# Designing a minibinder against thioredoxin domain-containing protein 9

How can a small protein cover a patch of exposed hydrocarbon when that patch is ringed with charges? This is the problem posed by a site on thioredoxin domain-containing protein 9. Its helices present phenylalanine, leucine and valine among arginine, lysine and glutamate, and a nearby strand and loops offer backbone groups for hydrogen bonding. A binder has to fit the nonpolar surface while compensating any polar groups that it takes out of water.

Target sequence: MAADTPVDILQKVLENEILQSAKVVEEHLDAEIQKLDQMDEDELEHLKQRRLEALRKSQQQKQEWLSKGHGEYREIPSERDFFQEVKESKNVVCHFYRDTTFRCQIMDKHLTVLAKKHIETKFLKLNAEKSPFLCERLRIKVIPTLALIKDGKTQDYVVGFTDLGNTDDFTTETLEWRLGCADVINYSGNLMDPPFQSQKKYGTSFTKLDKKTIRGKIYDSDSDDD

Starting binder, 84 residues: MPDPRRIFDFRAFLALTEDMDEEAVIQRIEQLLSEVPEGSSDDSDDLPADNLSDARLMALFFLEKSSNPSFRRRLLEILRRLAQ

Predicted structure:
């Protein structure tokens, strides 16, 4: 720091610019602090009260669902009981199953997982052979079928595995997406981005053709012109 | 999207039937059946096919709930008529 000539001149110019900017920044910070002080006890108390009330309502809602038998995947013993089960709950998913149909066991596995995840929805199974009246009225002709019910009214049906990629190997996420499309669960994903659509990775399921090689269609088999 | 005939309102059904006595049930079923045009098919996608399905469901619902032999007999007679 011997010569205050070039460095000192720059330092004084920067120091003066910094002092002018520091005054503007200090005035802005003082205004921000004053706003925080004005948003102090009353606003913080209102926010706290709102958060406590939201937590209380959420806990009460969870207890209501648990008391109605949500949170587990249950078989109901007769179609007569089905009417009460549907009346009590806003969202109901009912699997119409048959003991002799192996695909129903595949569905059971996925629904067991989803019932624990989506406690806002009641997940039931009902033996189709013991439910001739419901099967006739709802026109259940394919097993498995899920009846999707909202506010006591049938909303949609998942018939077989057609909407699940028409495969026995569909994922729980695919079924979850399908139920979200019918608005019978609180779906947290993107409904416009089905999980199985990005699974078009190179694989052995369904007809895989190398469209790129076919795009070259006249000359080339499976090679790029590289 | 389901076939509109596969749409069923369970809450409306229970609310309708909650306070019905046995005679009111029979009269309601007969009313549903009287609103079906003669020669109507239950394979139809018309309004009359819904009334037939609803009448059948109501008869079956009360048949499972009631132990009164006279009432059950009336319901069975209706169901036999609907099967033809």
């Amino acid at each position: 720091m011997a010569a205050d000539t070039p460095v000192d001149i720059l330092q004084k110019v920067l120091e003066n610019e910094i002092l002018q900017s520091a005054k503007v920044v200090e005035e802005h910070l003082d205004a921000e602090i004053q706003k925080l002080d004005q948003m102090d006890e009353d606003e913080l108390e209102h926010l706290k009260q709102r958060r406590l009330e939201a937590l209380r309502k959420s806990q009460q809602q969870k207890q209501e669902w648990l008391s109605k038998g949500h949170g587990e995947y249950r078989e109901i013993p007769s179609e007569r009981d089905f009417f009460q089960e549907v009346k009590e709950s806003k969202n109901v998913v009912c699997h119409f199953y048959r003991d002799t149909t192996f695909r129903c066991q595949i569905m059971d596995k996925h629904l067991t997982v989803l019932a624990k995840k989506h406690i806002e929805t009641k997940f039931l199974k009902l033996n189709a052979e013991k439910s001739p009246f419901l099967c006739e009225r709802l026109r259940i002709k394919v097993i498995p079928t899920l009846a999707l019910i909202k506010d006591g009214k049938t909303q949609d049906y998942v018939v077989g595995f057609t909407d699940l990629g028409n495969t026995d190997d569909f994922t729980t996420e695919t079924l979850e997406w399908r139920l979200g499309c019918a608005d019978v669960i609180n779906y947290s994903g993107n409904l416009m981005d089905p999980p199985f659509q990005s699974q078009k990775k190179y694989g052995t399921s369904f007809t895989k053709l190398d469209k790129k090689t076919i795009r070259g269609k006249i000359y080339d088999s499976d090679s790029d012109d590289d | 999207m389901p076939d509109p005939r596969r749409i069923f309102d369970f809450r409306a059904f229970l609310a309708l039937t909650e306070d019905m006595d046995e005679e009111a049930v029979i009269q309601r079923i007969e009313q549903l059946l009287s609103e079906v045009p003669e020669g109507s098919s239950d394979d139809s996608d018309d309004l009359p096919a819904d009334n037939l399905s609803d009448a059948r469901l109501m008869a079956l619902f009360f048949l499972e709930k009631s132990s009164n032999p006279s009432f059950r007999r009336r319901l069975l007679e209706i169901l036999r008529r609907l099967a033809q």

Nothing here is measured: the structures are predictions, and every change in binding comes from a computational model's assessment of them. Each step mutates the best design so far and is compared with it, and only improvements are carried forward.

## The N-terminal loop and the helices at the interface

The first step combines R6I and D9I, and the calculation strongly disfavors it. Both positions lie in the binder's N-terminal loop. Arg6 lies against the target's Arg139 and Tyr157 and donates hydrogen bonds to the backbone of Leu138 and Arg139, while Asp9 rests against target Lys153. Isoleucine has neither arginine's reach nor its side-chain donors, which may account for the loss. However, the variant cannot be placed reliably on the target, and the effects of the two mutations cannot be separated.

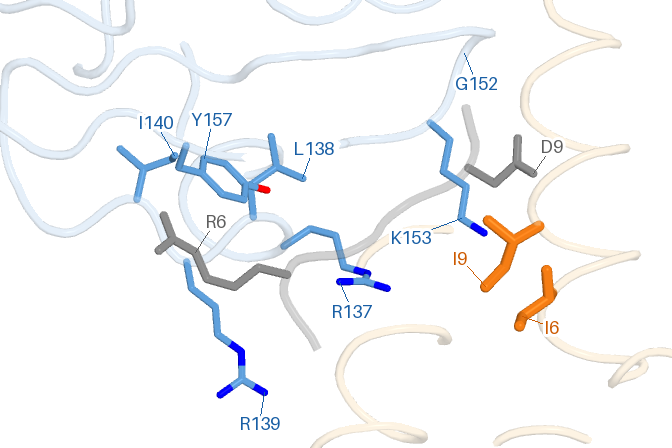
R6I and D9I are overlaid on the earlier pose near target Leu138, Arg139, Lys153 and Tyr157, with old side chains in gray, new ones in orange and target residues in blue. In every panel, a dashed line is a polar contact in that particular model; the text counts only contacts that most of the models share.

F10W with E64D gives a poorer predicted binder. Phe10, in the binder's first helix, sits among target Phe82, Phe83, Val86, Leu134 and Leu138. Tryptophan keeps these neighbors and adds a hydrogen bond to target Thr154, but binder residues 6 and 7 lose backbone hydrogen bonds, suggesting that the larger ring displaces the loop. In the third helix, Asp64 still touches target Arg80 but lacks the backbone hydrogen bond that Glu64 makes to it. Either change could be responsible.

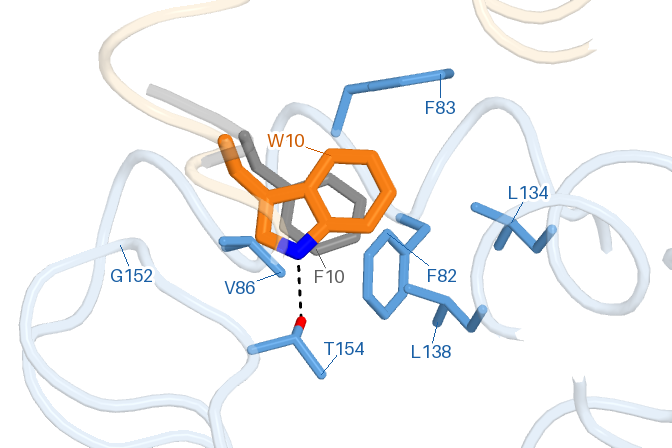
F10W is shown among target Phe82, Phe83, Val86, Leu134, Leu138 and Thr154.

Next come P2V and E64K, which make a far poorer predicted binder. Pro2, near the start of the binder, only grazes target Gln155 and Asp156, whereas Glu64 engages target Arg80. Placing a positive lysine beside that arginine is a plausible cause, though the variant has no dependable bound structure in which to check the idea.

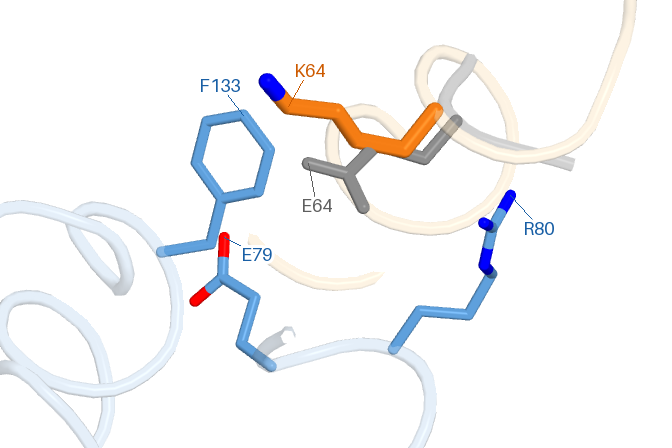
E64K is superimposed on the earlier pose beside target Glu79, Arg80 and Phe133.

The pair R5Y and R11Q is disfavored by the calculation. In the binder's loop, Tyr5 stays against target Arg139, but residues 5 and 7 lose their backbone hydrogen bonds to target Arg137. In the first helix, Arg11 reaches the target backbone at Lys87 and Ser89. The shorter glutamine gives up those hydrogen bonds, although its own backbone gains one to target Gly152. Both mutations thus remove polar links that may help hold the binder in place.

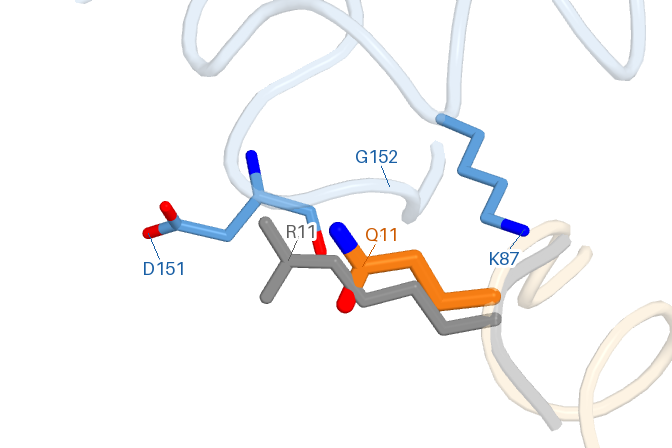
R11Q appears with target Lys87, Asp151 and Gly152, with the old binder laid onto the new pose.

With D54W and E64W, both in the third helix, the design becomes a much poorer predicted binder. Asp54 forms a salt bridge with target Arg137, and Glu64 sits by target Arg80. Tryptophan removes the negative charge and adds considerable bulk at each place. The loss of charge complementarity probably matters, but how this variant would sit on the target is uncertain.

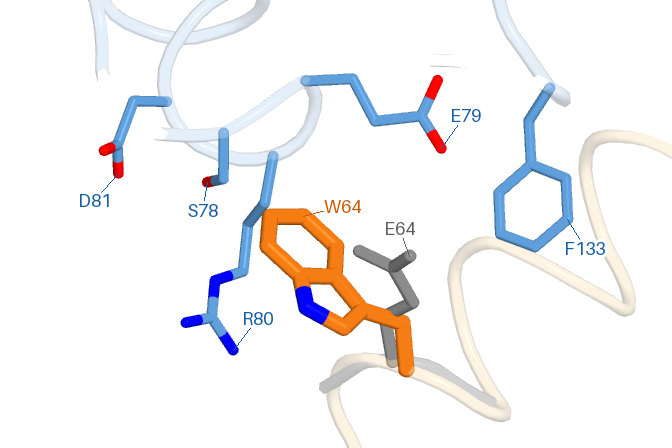
E64W is overlaid on the earlier pose near target Glu79, Arg80, Asp81 and Phe133.

## The charged rim around target Glu136, Arg137 and Arg139

The single mutation D50N is favored by the calculation and is carried forward. Asp50, in the binder's third helix, has no lasting contact with the target. Asn50 lies against target Arg137 and hydrogen-bonds to Arg139, and binder Ser53 now meets target Glu136.

Because this mutation comes alone, the gain can be assigned to it. Charge alone would suggest keeping an aspartate near these arginines. One possible explanation is that a neutral amide costs less to remove from water than a carboxylate, so it settles more readily into the interface.

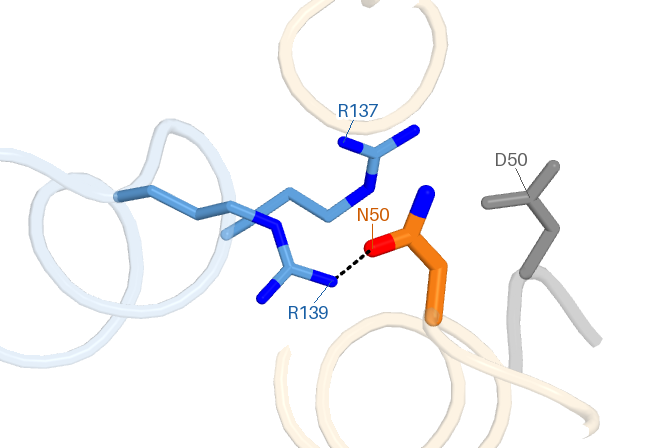
D50N is shown beside target Arg137 and Arg139.

Adding I7E and R56K yields a better predicted binder, which becomes the best design so far. In the loop, Glu7 keeps the backbone hydrogen bond to target Arg137 and gives up isoleucine's contact with Lys153. In the third helix, Lys56 does what arginine does, touching target Phe133 and forming a salt bridge with Glu136. Leu79, in the binder's fourth helix, also comes into contact with Phe133. A small adjustment in packing may contribute, but the contacts do not single out either mutation.

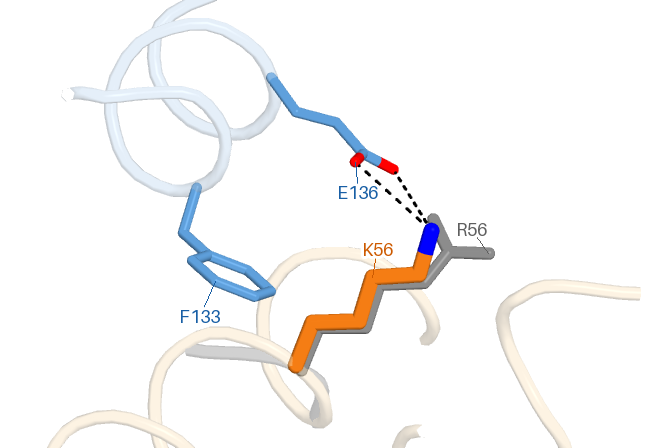
R56K is shown with target Phe133 and Glu136.

R5E together with L47R leaves predicted binding about the same, so neither is kept. Binder Arg5 lies close to the like charge of target Arg139, and glutamate turns that encounter into a salt bridge. Loop position 47 has no steady target contact with either side chain. Meanwhile, a salt bridge that binder Glu64 makes with target Arg80 in the best design so far disappears, perhaps offsetting any gain.

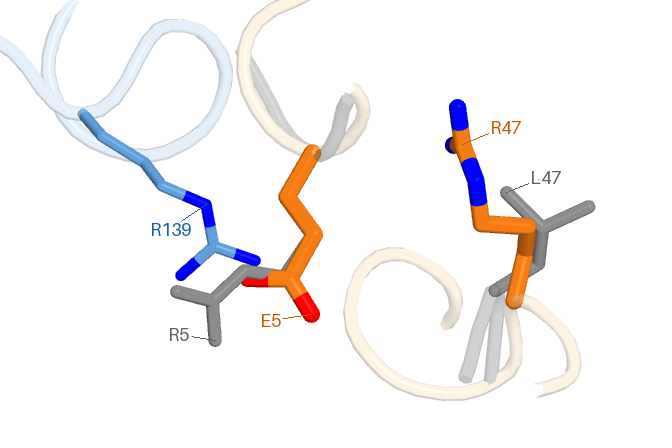
R5E and L47R are shown with target Arg139.

## The binder's loops and the face of its third helix

The calculation is essentially indifferent to P37D and S67Q, and the design stays as it is. Both positions are in binder loops and make no persistent contact with the target before or after mutation. The salt bridge from Glu64 to target Arg80 is lost here too, with little consequence, which suggests that it contributes only modestly.

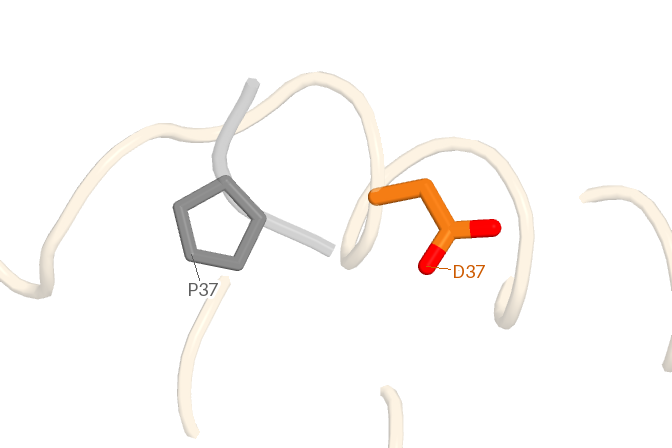
P37D is shown with the old binder laid onto the new pose and no target residue near enough to draw.

Combining P2I with R5E makes no appreciable difference to predicted binding, and the pair is set aside. Where Pro2 has no steady partner, Ile2 lies along the target from Thr154 to Tyr157. Glu5 again forms a salt bridge with target Arg139, this time with no loss elsewhere. Extra contacts need not bring a gain, perhaps because water competes well for groups near an exposed chain end.

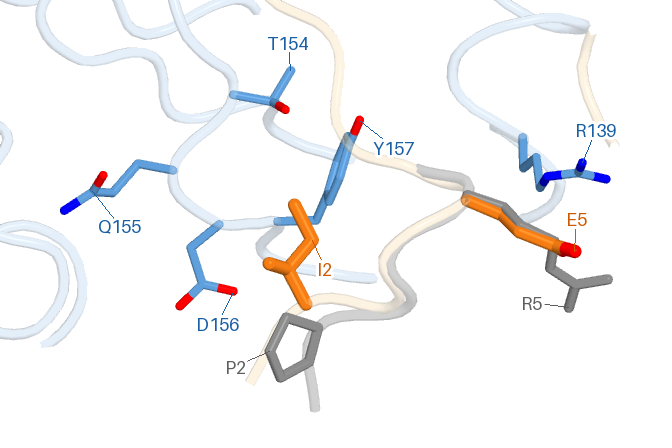
R5E and P2I appear with target Arg139 and the stretch from Thr154 to Tyr157.

The next step, G39L with L60A, is favored by the calculation, and both mutations are kept. Loop residue 39 has no steady contact with the target in either form. In the third helix, Leu60 touches target Glu79 and Phe133, while Ala60 retains only Phe133. Elsewhere, binder Phe8 gains contact with target Leu138, and binder Phe61 with target Arg80.

The smaller side chain may let the surfaces settle closer, even though binder Glu64 now approaches the like charge of target Glu79. An indirect contribution from Leu39 cannot be excluded.

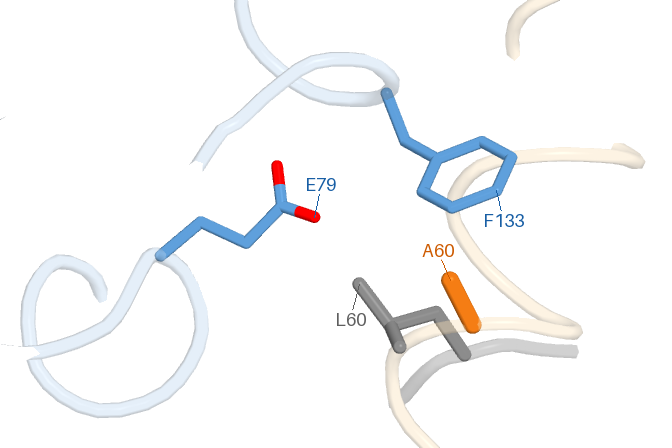
L60A is shown next to target Glu79 and Phe133.

S41A and S53V produce a poorer predicted binder. Loop position 41 does not engage the target before or after. In the third helix, Val53 touches target Glu136 and Arg137 just as serine does, but binder Asn50 loses its contact with Arg137. A branched, nonpolar side chain may crowd this polar corner and disturb the asparagine, although S53V is not tested alone.

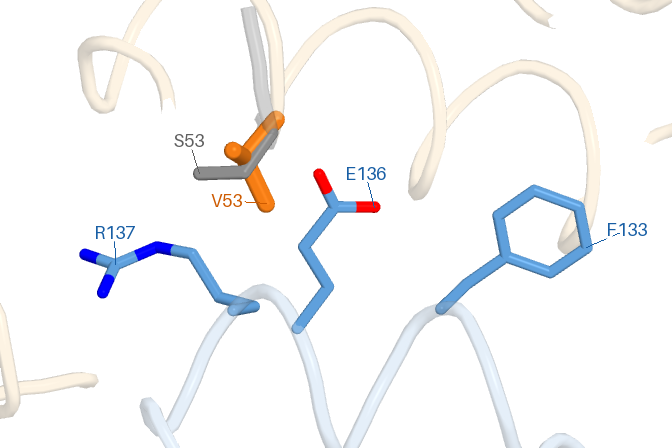
S53V is shown with target Phe133, Glu136 and Arg137.

When P2I is paired with P37D, predicted binding is about unchanged, and neither is retained. Ile2 again reaches the target stretch from Thr154 to Tyr157, and Asp37 again finds no steady partner. Each mutation has now been neutral in two different pairings, which strengthens the inference that neither matters much.

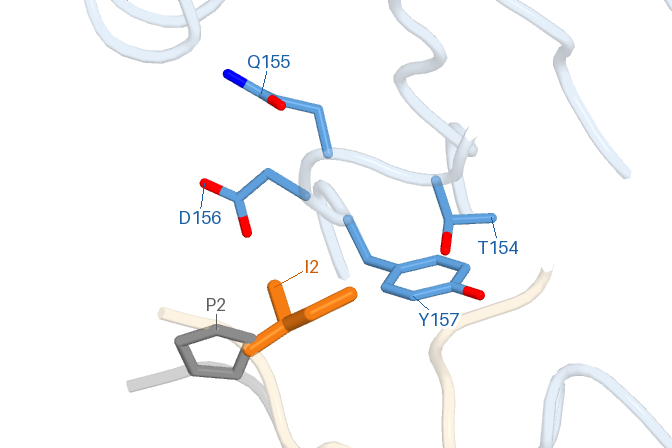
P2I is shown alongside target Thr154, Gln155, Asp156 and Tyr157.

## The patch around target Phe83 and the adjoining binder loop

D3S with F8W is strongly disfavored by the calculation. Binder Asp3 only brushes target Arg139, and serine makes no lasting contact. Phe8 is far more involved: its ring meets target Phe83, Arg137 and Leu138 while its backbone bonds to Thr154. Tryptophan preserves these contacts and reaches Leu134, but binder Phe10 loses both Phe83 and Leu134, and Arg6 loses its hydrogen bond to the backbone of target Arg139.

The larger ring appears to compete with Phe10 for the same space. A new salt bridge from binder Glu18 to target Lys87 does not rescue the variant.

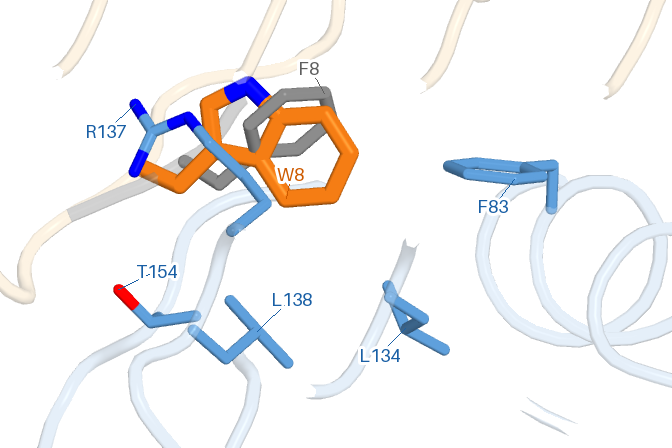
F8W is shown among target Phe83, Leu134, Arg137, Leu138 and Thr154.

The loop mutations R5S and E7Q are neither favored nor disfavored, and are not carried forward. Ser5 replaces the like-charge encounter with target Arg139 by a hydrogen bond, and both positions keep their backbone hydrogen bonds to target Arg137. The backbone may matter more than the side chain here. Arginine, glutamate and serine at position 5 all preserve that bond and fare alike, whereas the disfavored variant containing tyrosine loses it.

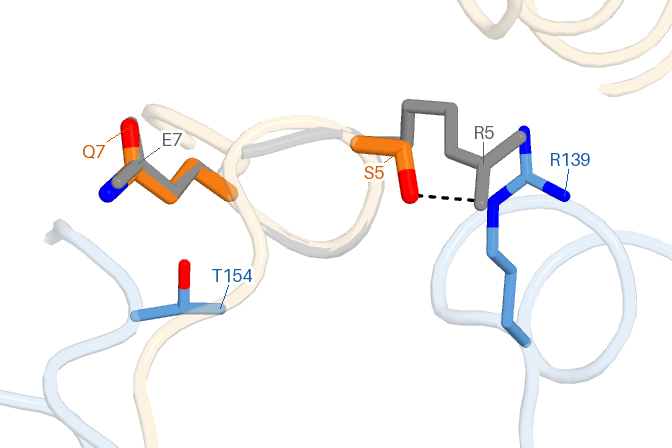
R5S and E7Q are shown with target Arg139 and Thr154.

F13L and L57A give a far poorer predicted binder. Phe13, in the first helix, rests on target Phe83. Leu57, in the third, spans target Phe83, Phe133, Leu134 and Arg137. Shrinking both probably leaves the hydrophobic patch poorly covered and may also loosen the binder's own core. No trustworthy arrangement of the complex emerges, so this reading rests on the original contacts.

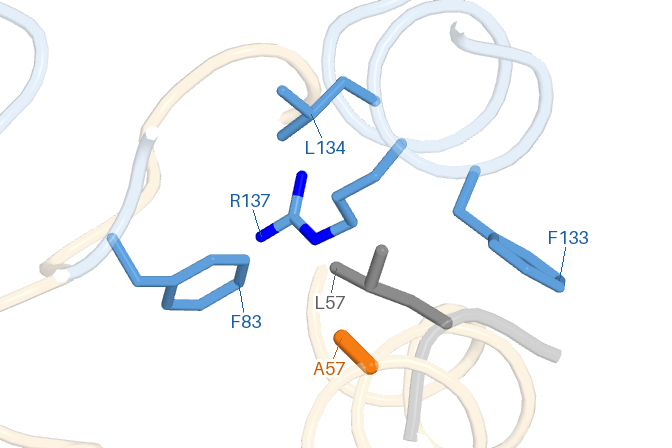
L57A is overlaid on the earlier pose among target Phe83, Phe133, Leu134 and Arg137.

## The interface as a whole

The best design overall carries I7E, G39L, D50N, R56K and L60A. It is a far better predicted binder than the starting design, and its interface is modelled with confidence.

Final sequence: MPDPRREFDFRAFLALTEDMDEEAVIQRIEQLLSEVPELSSDDSDDLPANNLSDAKLMAAFFLEKSSNPSFRRRLLEILRRLAQ

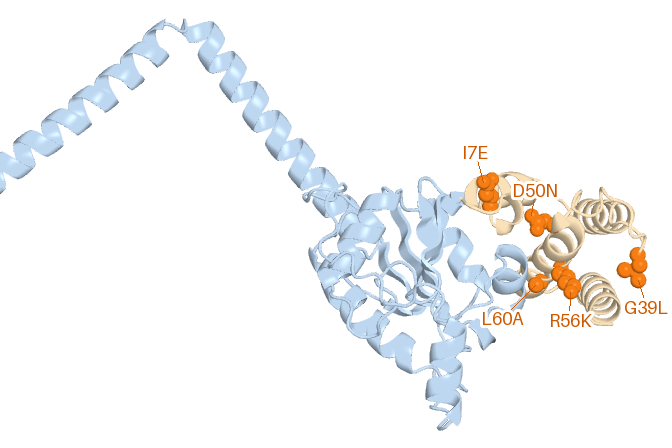
The final complex is shown with the target in pale blue, the binder in pale orange and the side chains that differ from the start as orange spheres.

The predictions favor a closely fitted hydrophobic center. Binder Phe8, Phe10, Phe13, Leu14, Leu57 and Phe61 gather around target Phe83 and its neighbors. Variants with tryptophan at 8 or 10, or with smaller residues at both 13 and 57, are disfavored, although all of this evidence comes from paired mutations. At position 60, facing target Phe133, alanine is enough.

Around that center, the predictions favor polar side chains matched to specific partners. Binder Arg6 and Arg11 supply long hydrogen-bond donors to the target backbone, Asp54 pairs with target Arg137, and Lys56 pairs with target Glu136. The neutral amide of Asn50 is the one individually established gain in predicted binding, and a small, polar Ser53 appears to suit it as a neighbor. Glutamate is the safest choice at 64, since the variants containing aspartate, lysine or tryptophan there are all disfavored.

The calculation gives little reward for extra contacts at binder positions 2 and 5. It favors designs that avoid overfilling or hollowing out the center, avoid nonpolar replacements for the polar anchors, and keep the N-terminal loop's backbone hydrogen-bonded to the target.